User: The target is a Kazal-type serine protease inhibitor domain-containing protein from Nannocystis sp.

Target sequence: MLSFAVAGCDAPPDPGPAAAQDREGEPVPGGPCLSSKECVVEEYCLTPEGECGREGLCTPVPAECDRTRAPVCSCDGGNFNNSCNAAQAKQSVDFAGNCPPPSCTSNAQCGATEYCATATGACGSTGACQARPVSCSGLWKPVCGCNGKTYANACKAAQVGVPVKFTGTC

Starting minibinder: QPMSAEEAEQFLKLYSEYRRSGLNDWSLSEFLAYYRRVRAENAGKGLSVAELVRLAWERERRARAR

Modelled complex:
Amino acid sequence: MLSFAVAGCDAPPDPGPAAAQDREGEPVPGGPCLSSKECVVEEYCLTPEGECGREGLCTPVPAECDRTRAPVCSCDGGNFNNSCNAAQAKQSVDFAGNCPPPSCTSNAQCGATEYCATATGACGSTGACQARPVSCSGLWKPVCGCNGKTYANACKAAQVGVPVKFTGTC
Amino acid sequence: QPMSAEEAEQFLKLYSEYRRSGLNDWSLSEFLAYYRRVRAENAGKGLSVAELVRLAWERERRARAR
């Protein structure tokens, strides 16, 4: 829609910005980008928070980060202690806070110290990987595990990697 | 003259805020061109990234209003 028909006082607007890449497709420092591969090796494609996959800006990878604990979830699903640590891994931030746990249908899809937790009463459905408790109280608040066994409390069931079928003894 | 990581982060945050609030519908590439021109024209004046973004936005508005 830019038109040169505006006669008299005005020059046309400047053409759009220089491409992030030169004539041969080589990356140009500090240019717009859709991925880090469009940037020089010392840069990554920074996108605004919450705008993963959108147009970003080739931005220097930080050499050092402080120890501020402000957890972020990166655009590729990584957990980082702060946005600077994500940038060191060439990752833009999706949102503040840790990433949601991975989905699962069995304990085998989780780490060695985790189990596939499902909501109470949802045995066999898709769950999320959760850490197994390392210690539990002796409190007697029994639950029936999805494996048909009674546990003294929900923590004890989780400790052995068993989701809860319902509260109470089997 | 290249932007530092901190400046780039601030610029992108403000650009995103302007788009989300409806103040700016320009592509990042187009807005960056105005930002770079304003930044160069005001070099040495100690303007913040926020002030430079506002000036770039005002220049864009003037260009579109014609």

Expert: All structures and binding changes here are computational predictions, not experimental observations.

User: What do the binder mutations R37->Q and E60->A do?

Expert: R37 forms a salt bridge with target D14, while E60 has no lasting target contact. Predicted affinity hardly changes, so the starting design stays. Q37 rests against target P13, and the salt bridge appears dispensable.

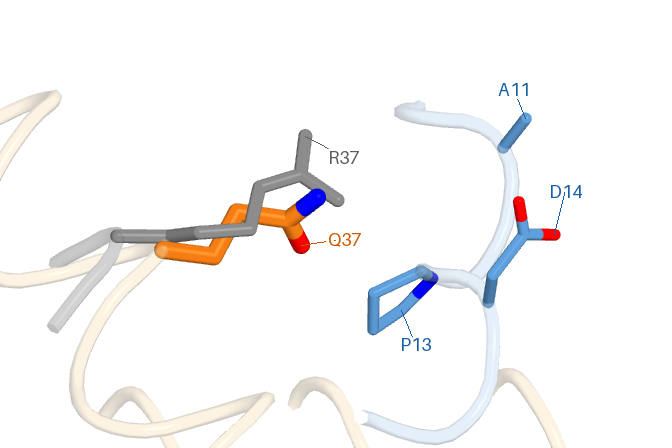
R37->Q near target P13 and D14, with the old side chain gray, the new one orange and target residues blue. Dashes in these pictures mark polar contacts in a single prediction; the text counts only contacts that most of the models share.

User: What about L12->Y?

Expert: L12, in the binder's first helix, lies against target L46, P48 and L57. The mutant is predicted to bind more weakly. It cannot be placed reliably, but tyrosine may be too bulky for this hydrophobic patch.

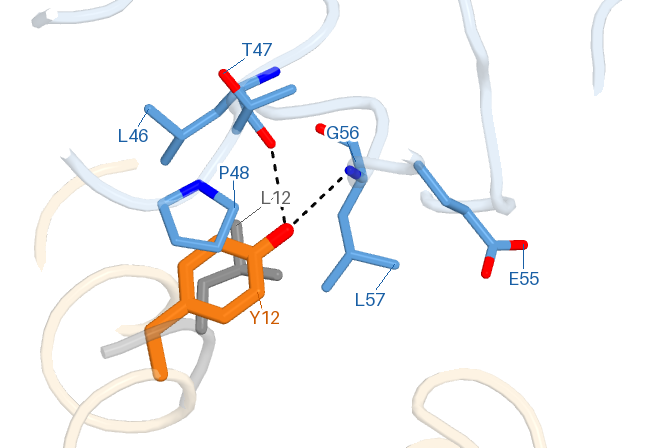
L12->Y with target L46, P48 and L57.

User: And S27->N with S29->M?

Expert: Binder S27 grazes target E55, and S29 hydrogen-bonds to it. The pair is predicted to impair binding. The binding mode is uncertain, and the effect cannot be assigned to either mutation.

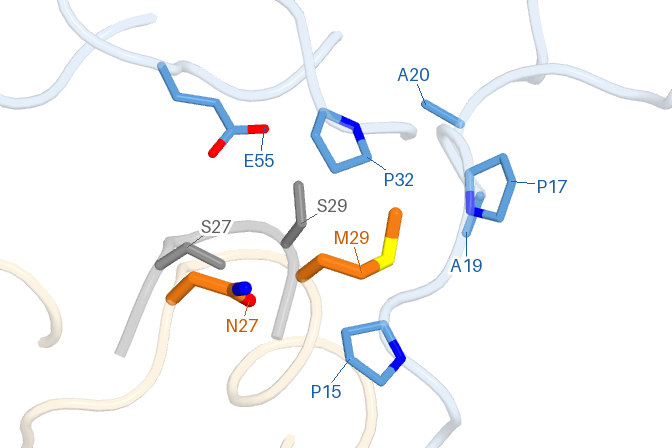
S27->N and S29->M near target P32 and E55.

User: How does E30->S fare?

Expert: E30, in the binder's second helix, only brushes target P17. Predicted binding stays about level. S30 brushes target D14 instead, suggesting a peripheral position.

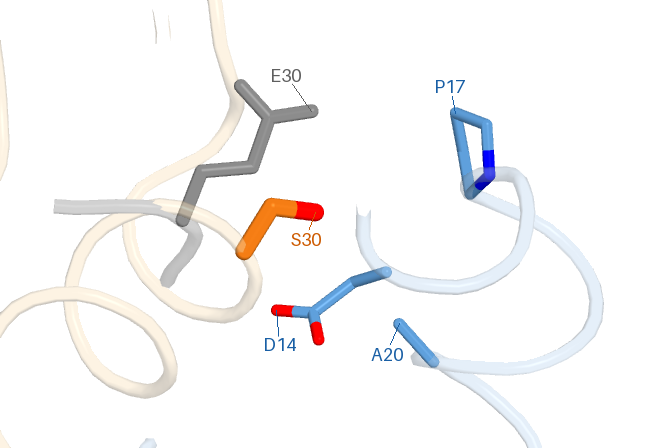
E30->S near target D14 and P17.

User: What happens with A33->W?

Expert: Binder A33 has no stable contact with the target. The mutation leaves predicted affinity much the same. The binder shifts, W33 meets target P12 and P13, and binder E30 and Y34 also reach nearby prolines. This proline-rich stretch may be too flexible to reward extra packing.

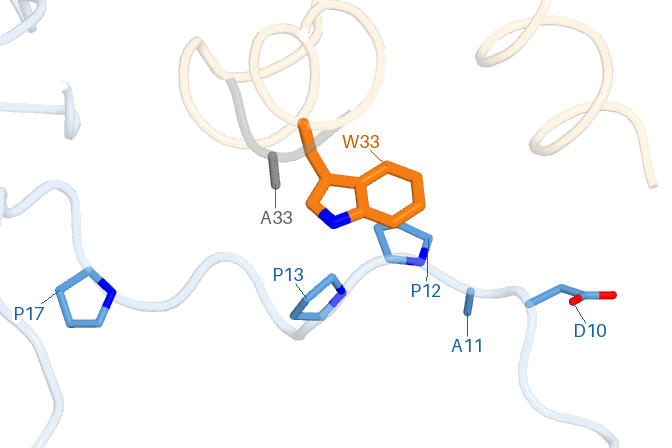
A33->W with target P12 and P13.

User: What does A5->Y do?

Expert: A5, early in the binder's first helix, lightly touches target T59 and P60. The mutation is predicted to stabilize the complex greatly, making this the best design so far. Y5 nestles against target L46, T59, P62, C84 and A87 and hydrogen-bonds to the backbone of S83, while binder E9 also gains a hydrogen bond to S83. The ring probably fills space that alanine leaves empty, with its hydroxyl supplying a polar anchor.

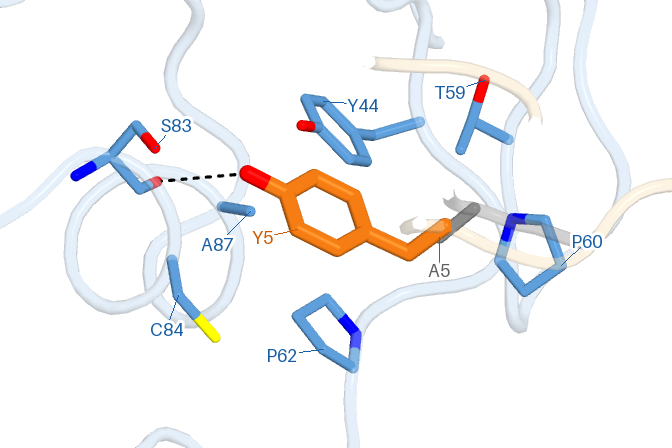
A5->Y among target T59, P62, S83, C84 and A87.

User: With Y5 in place, what about M3->I?

Expert: Binder M3 sits in a loop against target L57. Predicted binding is essentially unchanged, and M3 stays. I3 merely skims target P60, so the L57 contact seems to contribute little.

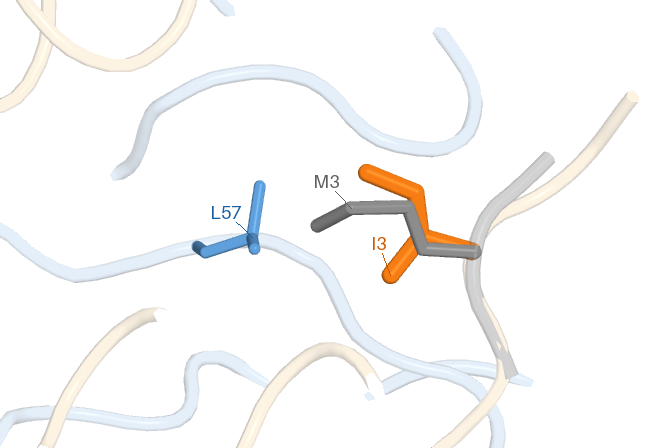
M3->I near target L57.

User: And L12->F?

Expert: Binder L12 still covers target L46, P48 and L57. Predicted affinity decreases. F12 keeps those partners and adds target G56, but the binder shifts. As with tyrosine, an aromatic ring may not fit without displacing the helix.

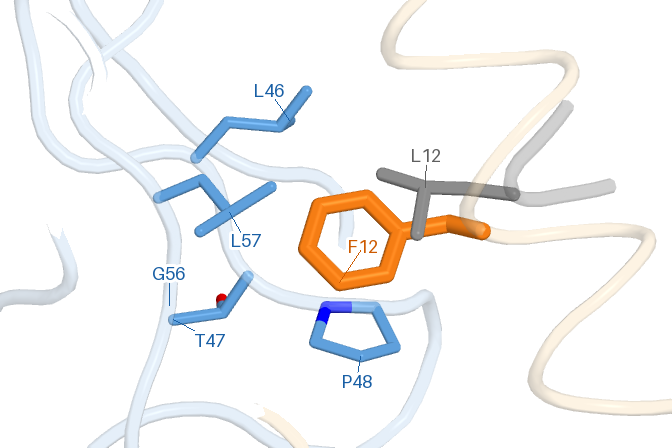
L12->F with target L46, P48, G56 and L57.

User: What about A8->G plus E9->Q?

Expert: Binder A8 rests on target T59, and E9 hydrogen-bonds to target S83. Together the mutations are predicted to destabilize the complex. Q9 keeps the hydrogen bond, whereas G8 only grazes target L46, L57 and T59. Losing alanine's packing and helix preference is a plausible cause, though neither mutation appears alone.

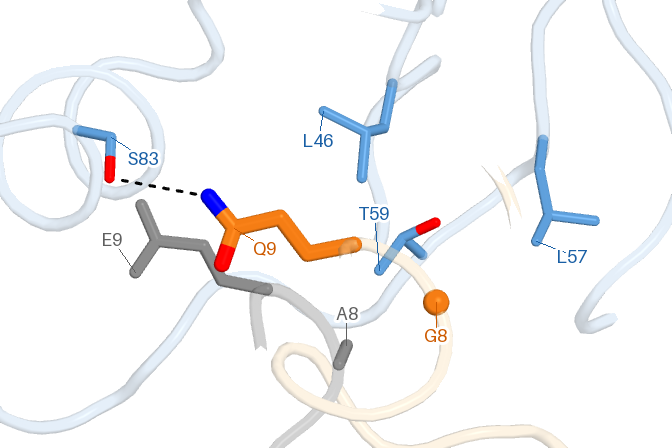
A8->G and E9->Q near target L57, T59 and S83.

User: How do Y5->L and L32->I fare?

Expert: Binder Y5 occupies the site around target P62 and S83, and L32 contacts target P32 and L57. This mutant is predicted to bind more weakly. L5 retains target T59, P62 and A87 but loses L46, C84 and the S83 hydrogen bond, while I32 keeps only L57. Leucine's shorter reach and lack of a hydroxyl may matter, though both mutations could contribute.

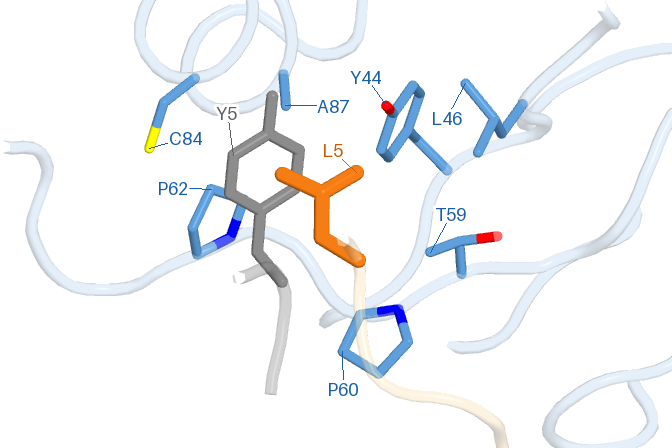
Y5->L with target T59, P62, C84 and A87.

User: And Y5->A with L28->V?

Expert: Binder Y5 spans target L46 to A87 across its site, while L28 lies on target E55 and G56. The combination is predicted to impair binding. The binder moves, A5 hardly reaches target T59 and P60, and V28 holds E55 but loses G56. Removing the tyrosine probably explains much of this, given its earlier effect alone.

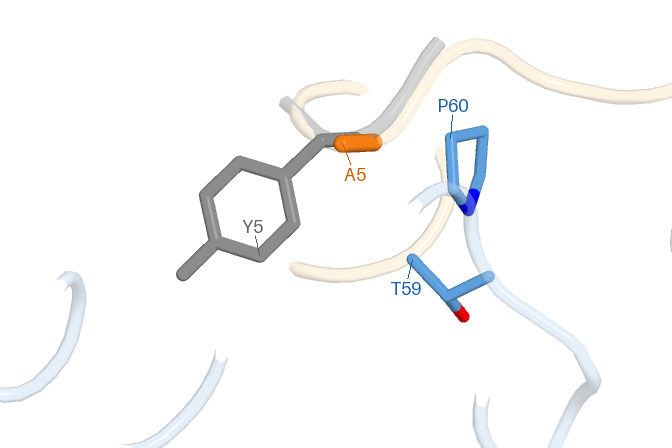
Y5->A near target T59 and P60, with the old binder overlaid on the new pose.

User: What do L32->H and R37->Q do together?

Expert: Binder L32 touches target P32 and L57, and R37 now has no persistent target partner. Predicted affinity increases, and both mutations enter the best design so far. The binder repositions, H32 touches only L57, and Q37 stays free. Binder M3 loses target L57, and R36 loses its hydrogen bond to target G30, so the contacts do not explain the gain.

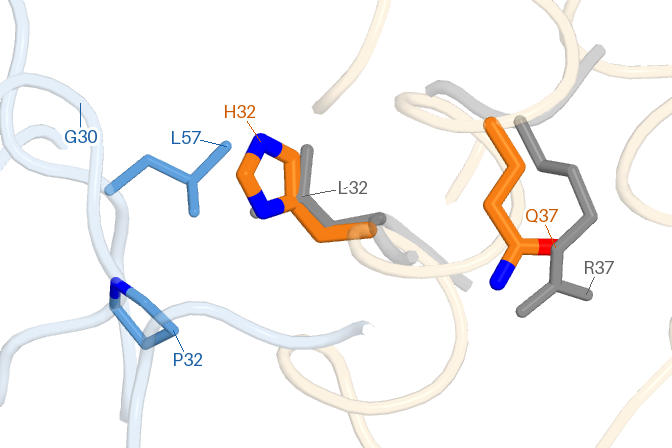
L32->H and R37->Q, with target G30, P32 and L57.

User: What about L12->G with N24->L?

Expert: Binder L12 sits on target L46, P48 and L57, while N24 is in a loop with no steady target contact. The pair is predicted to improve binding and is carried forward as the best design so far. G12 just grazes target P48, and L24 remains unengaged. Elsewhere, binder Y15 meets target P48, and binder Y5 and S16 gain hydrogen bonds to the backbones of target C84 and E49, respectively, although the Y5 contact with L46 and the E9 bond to S83 are lost. Glycine may let the helix settle differently, but its effect is not separated from that of L24.

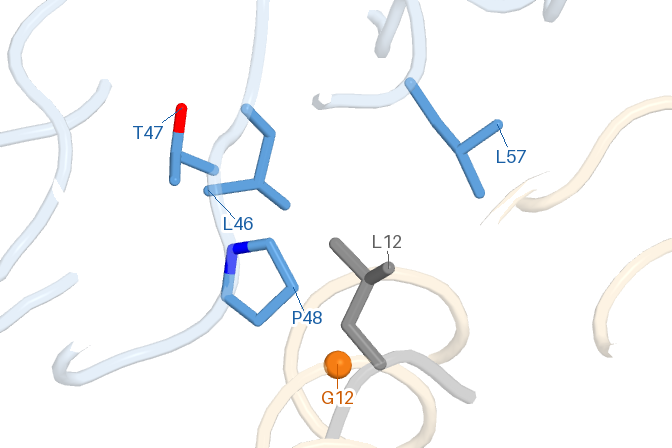
L12->G near target L46, P48 and L57.

User: How does S16->Y fare?

Expert: Binder S16 hydrogen-bonds to target E51 and the backbone of E49. The mutation is predicted to destabilize the complex. Y16 trades these bonds for packing on target P48, E51 and R54 and a bond to the E55 backbone. The binder shifts, and its Y5 loses target T59 and the S83 backbone bond, so bulk here seems to disturb the anchor.

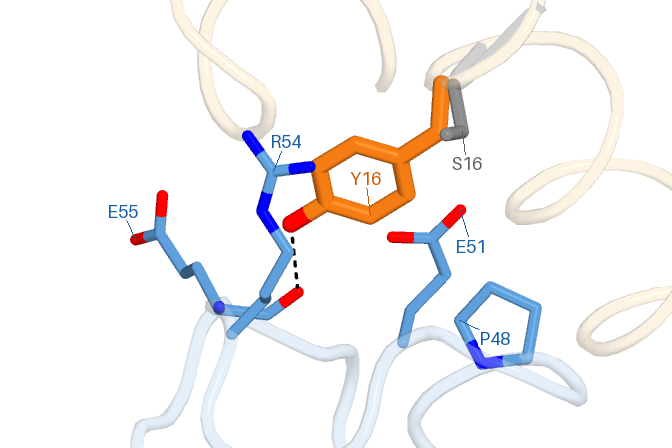
S16->Y with target P48, E51, R54 and E55, with the old binder overlaid on the new pose.

User: And S16->H with S29->R?

Expert: Binder S16 bonds to target E49 and E51, while S29 touches target P32 and hydrogen-bonds to E55. Predicted affinity decreases sharply. Yet H16 keeps the serine's hydrogen bonds, and R29 forms a salt bridge with E55. The contacts offer no clear explanation, though the larger side chains may crowd the interface.

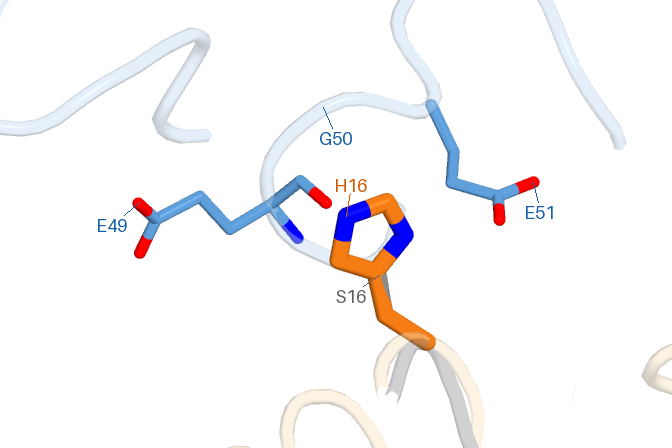
S16->H near target E49 and E51, with the old binder overlaid on the new pose.

User: What happens with G12->I and S29->N?

Expert: Binder G12 skims target P48, and S29 engages target P32 and E55. Predicted binding is about the same, so neither mutation is kept. I12 restores packing on target L46, P48 and L57, but N29 loses the E55 hydrogen bonds, and binder S16 loses its bond to target E49. Gains and losses may cancel.

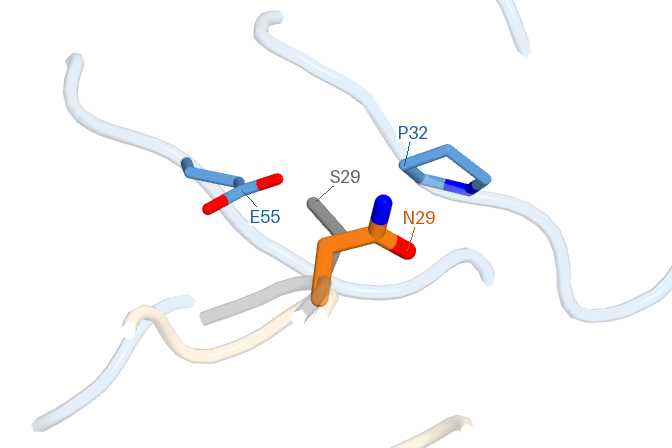
S29->N near target P32 and E55.

User: What about G12->R?

Expert: Binder G12 makes only slight contact with target P48. The mutant is predicted to bind far more weakly. R12 reaches target L46 and forms a salt bridge with E49, but binder Y5 loses a hydrogen bond to target S83, and binder R19 loses its salt bridge with target E51. A long, charged side chain probably suits this hydrophobic patch poorly.

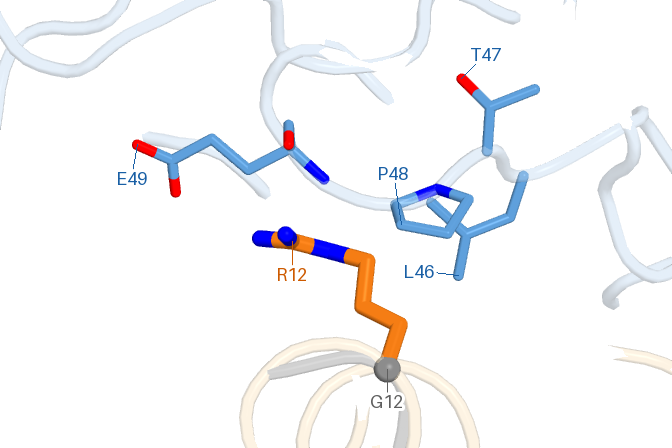
G12->R with target L46, P48 and E49, with the old binder overlaid on the new pose.

User: And Y5->E?

Expert: Binder Y5 contacts target T59, P62, C84 and A87 and hydrogen-bonds to S83 and C84. The mutation is predicted to impair binding severely. E5 keeps T59, P62 and A87 but none of those hydrogen bonds. Placing a carboxylate in this largely nonpolar site is probably costly.

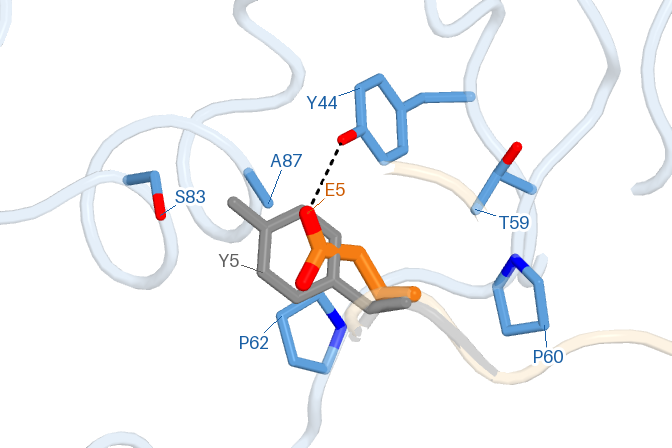
Y5->E near target T59, P62, S83 and A87, with the old binder overlaid on the new pose.

User: What does Y5->D do?

Expert: It replaces the same binder tyrosine, with its packing and its bonds to target S83 and C84. Predicted affinity decreases steeply. No reliable pose emerges, but aspartate likely shares glutamate's charge problem, with even less reach.

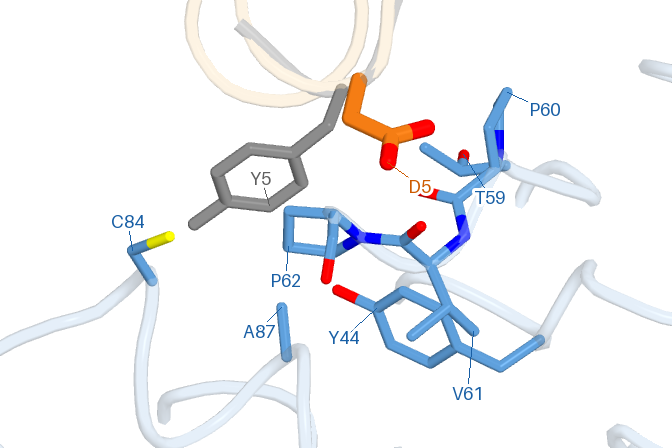
Y5->D near target T59, P62, C84 and A87, with the mutant overlaid on the earlier design's pose.

User: Which design is best overall, and what does this target want?

Expert: The best design carries A5->Y, L12->G, N24->L, L32->H and R37->Q. It has a confidently modelled interface and is predicted to bind far more tightly than the starting design.

Final sequence: QPMSYEEAEQFGKLYSEYRRSGLLDWSLSEFHAYYRQVRAENAGKGLSVAELVRLAWERERRARAR

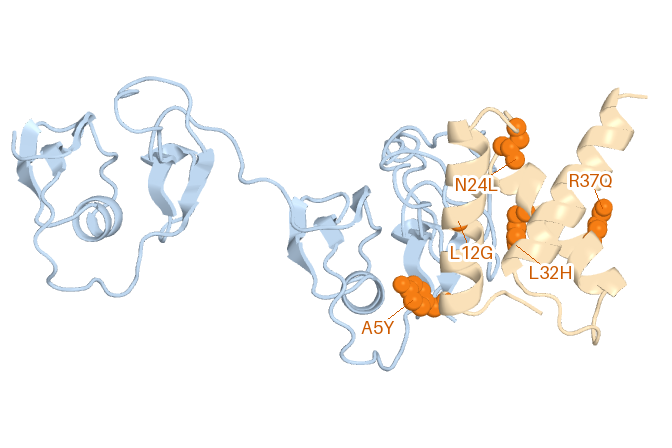
The final complex, with the target pale blue, the binder pale orange and side chains that differ from the start as orange spheres.

Above all, the predictions favor tyrosine at binder position 5, packed against target T59, P62, C84 and A87 and hydrogen-bonded to S83 and C84. Beside it, they favor keeping binder A8 on target T59.

Along target P48 and L57, the modelled interface uses binder F11, Y15, L28 and H32 for packing. Position 12 accepts glycine or an aliphatic side chain. Small polar residues appear to suit positions 16 and 29, where serines bond to target E49, E51 and E55. Binder K13 and R19 add salt bridges to target E49 and E51, though their contributions are untested.

The predictions argue against acidic residues at binder position 5, aromatic rings or arginine at 12, and bulk at 16 and possibly 29. Extra packing on the target's proline-rich stretch around P13 brings no predicted gain, and a new salt bridge is no guarantee of one.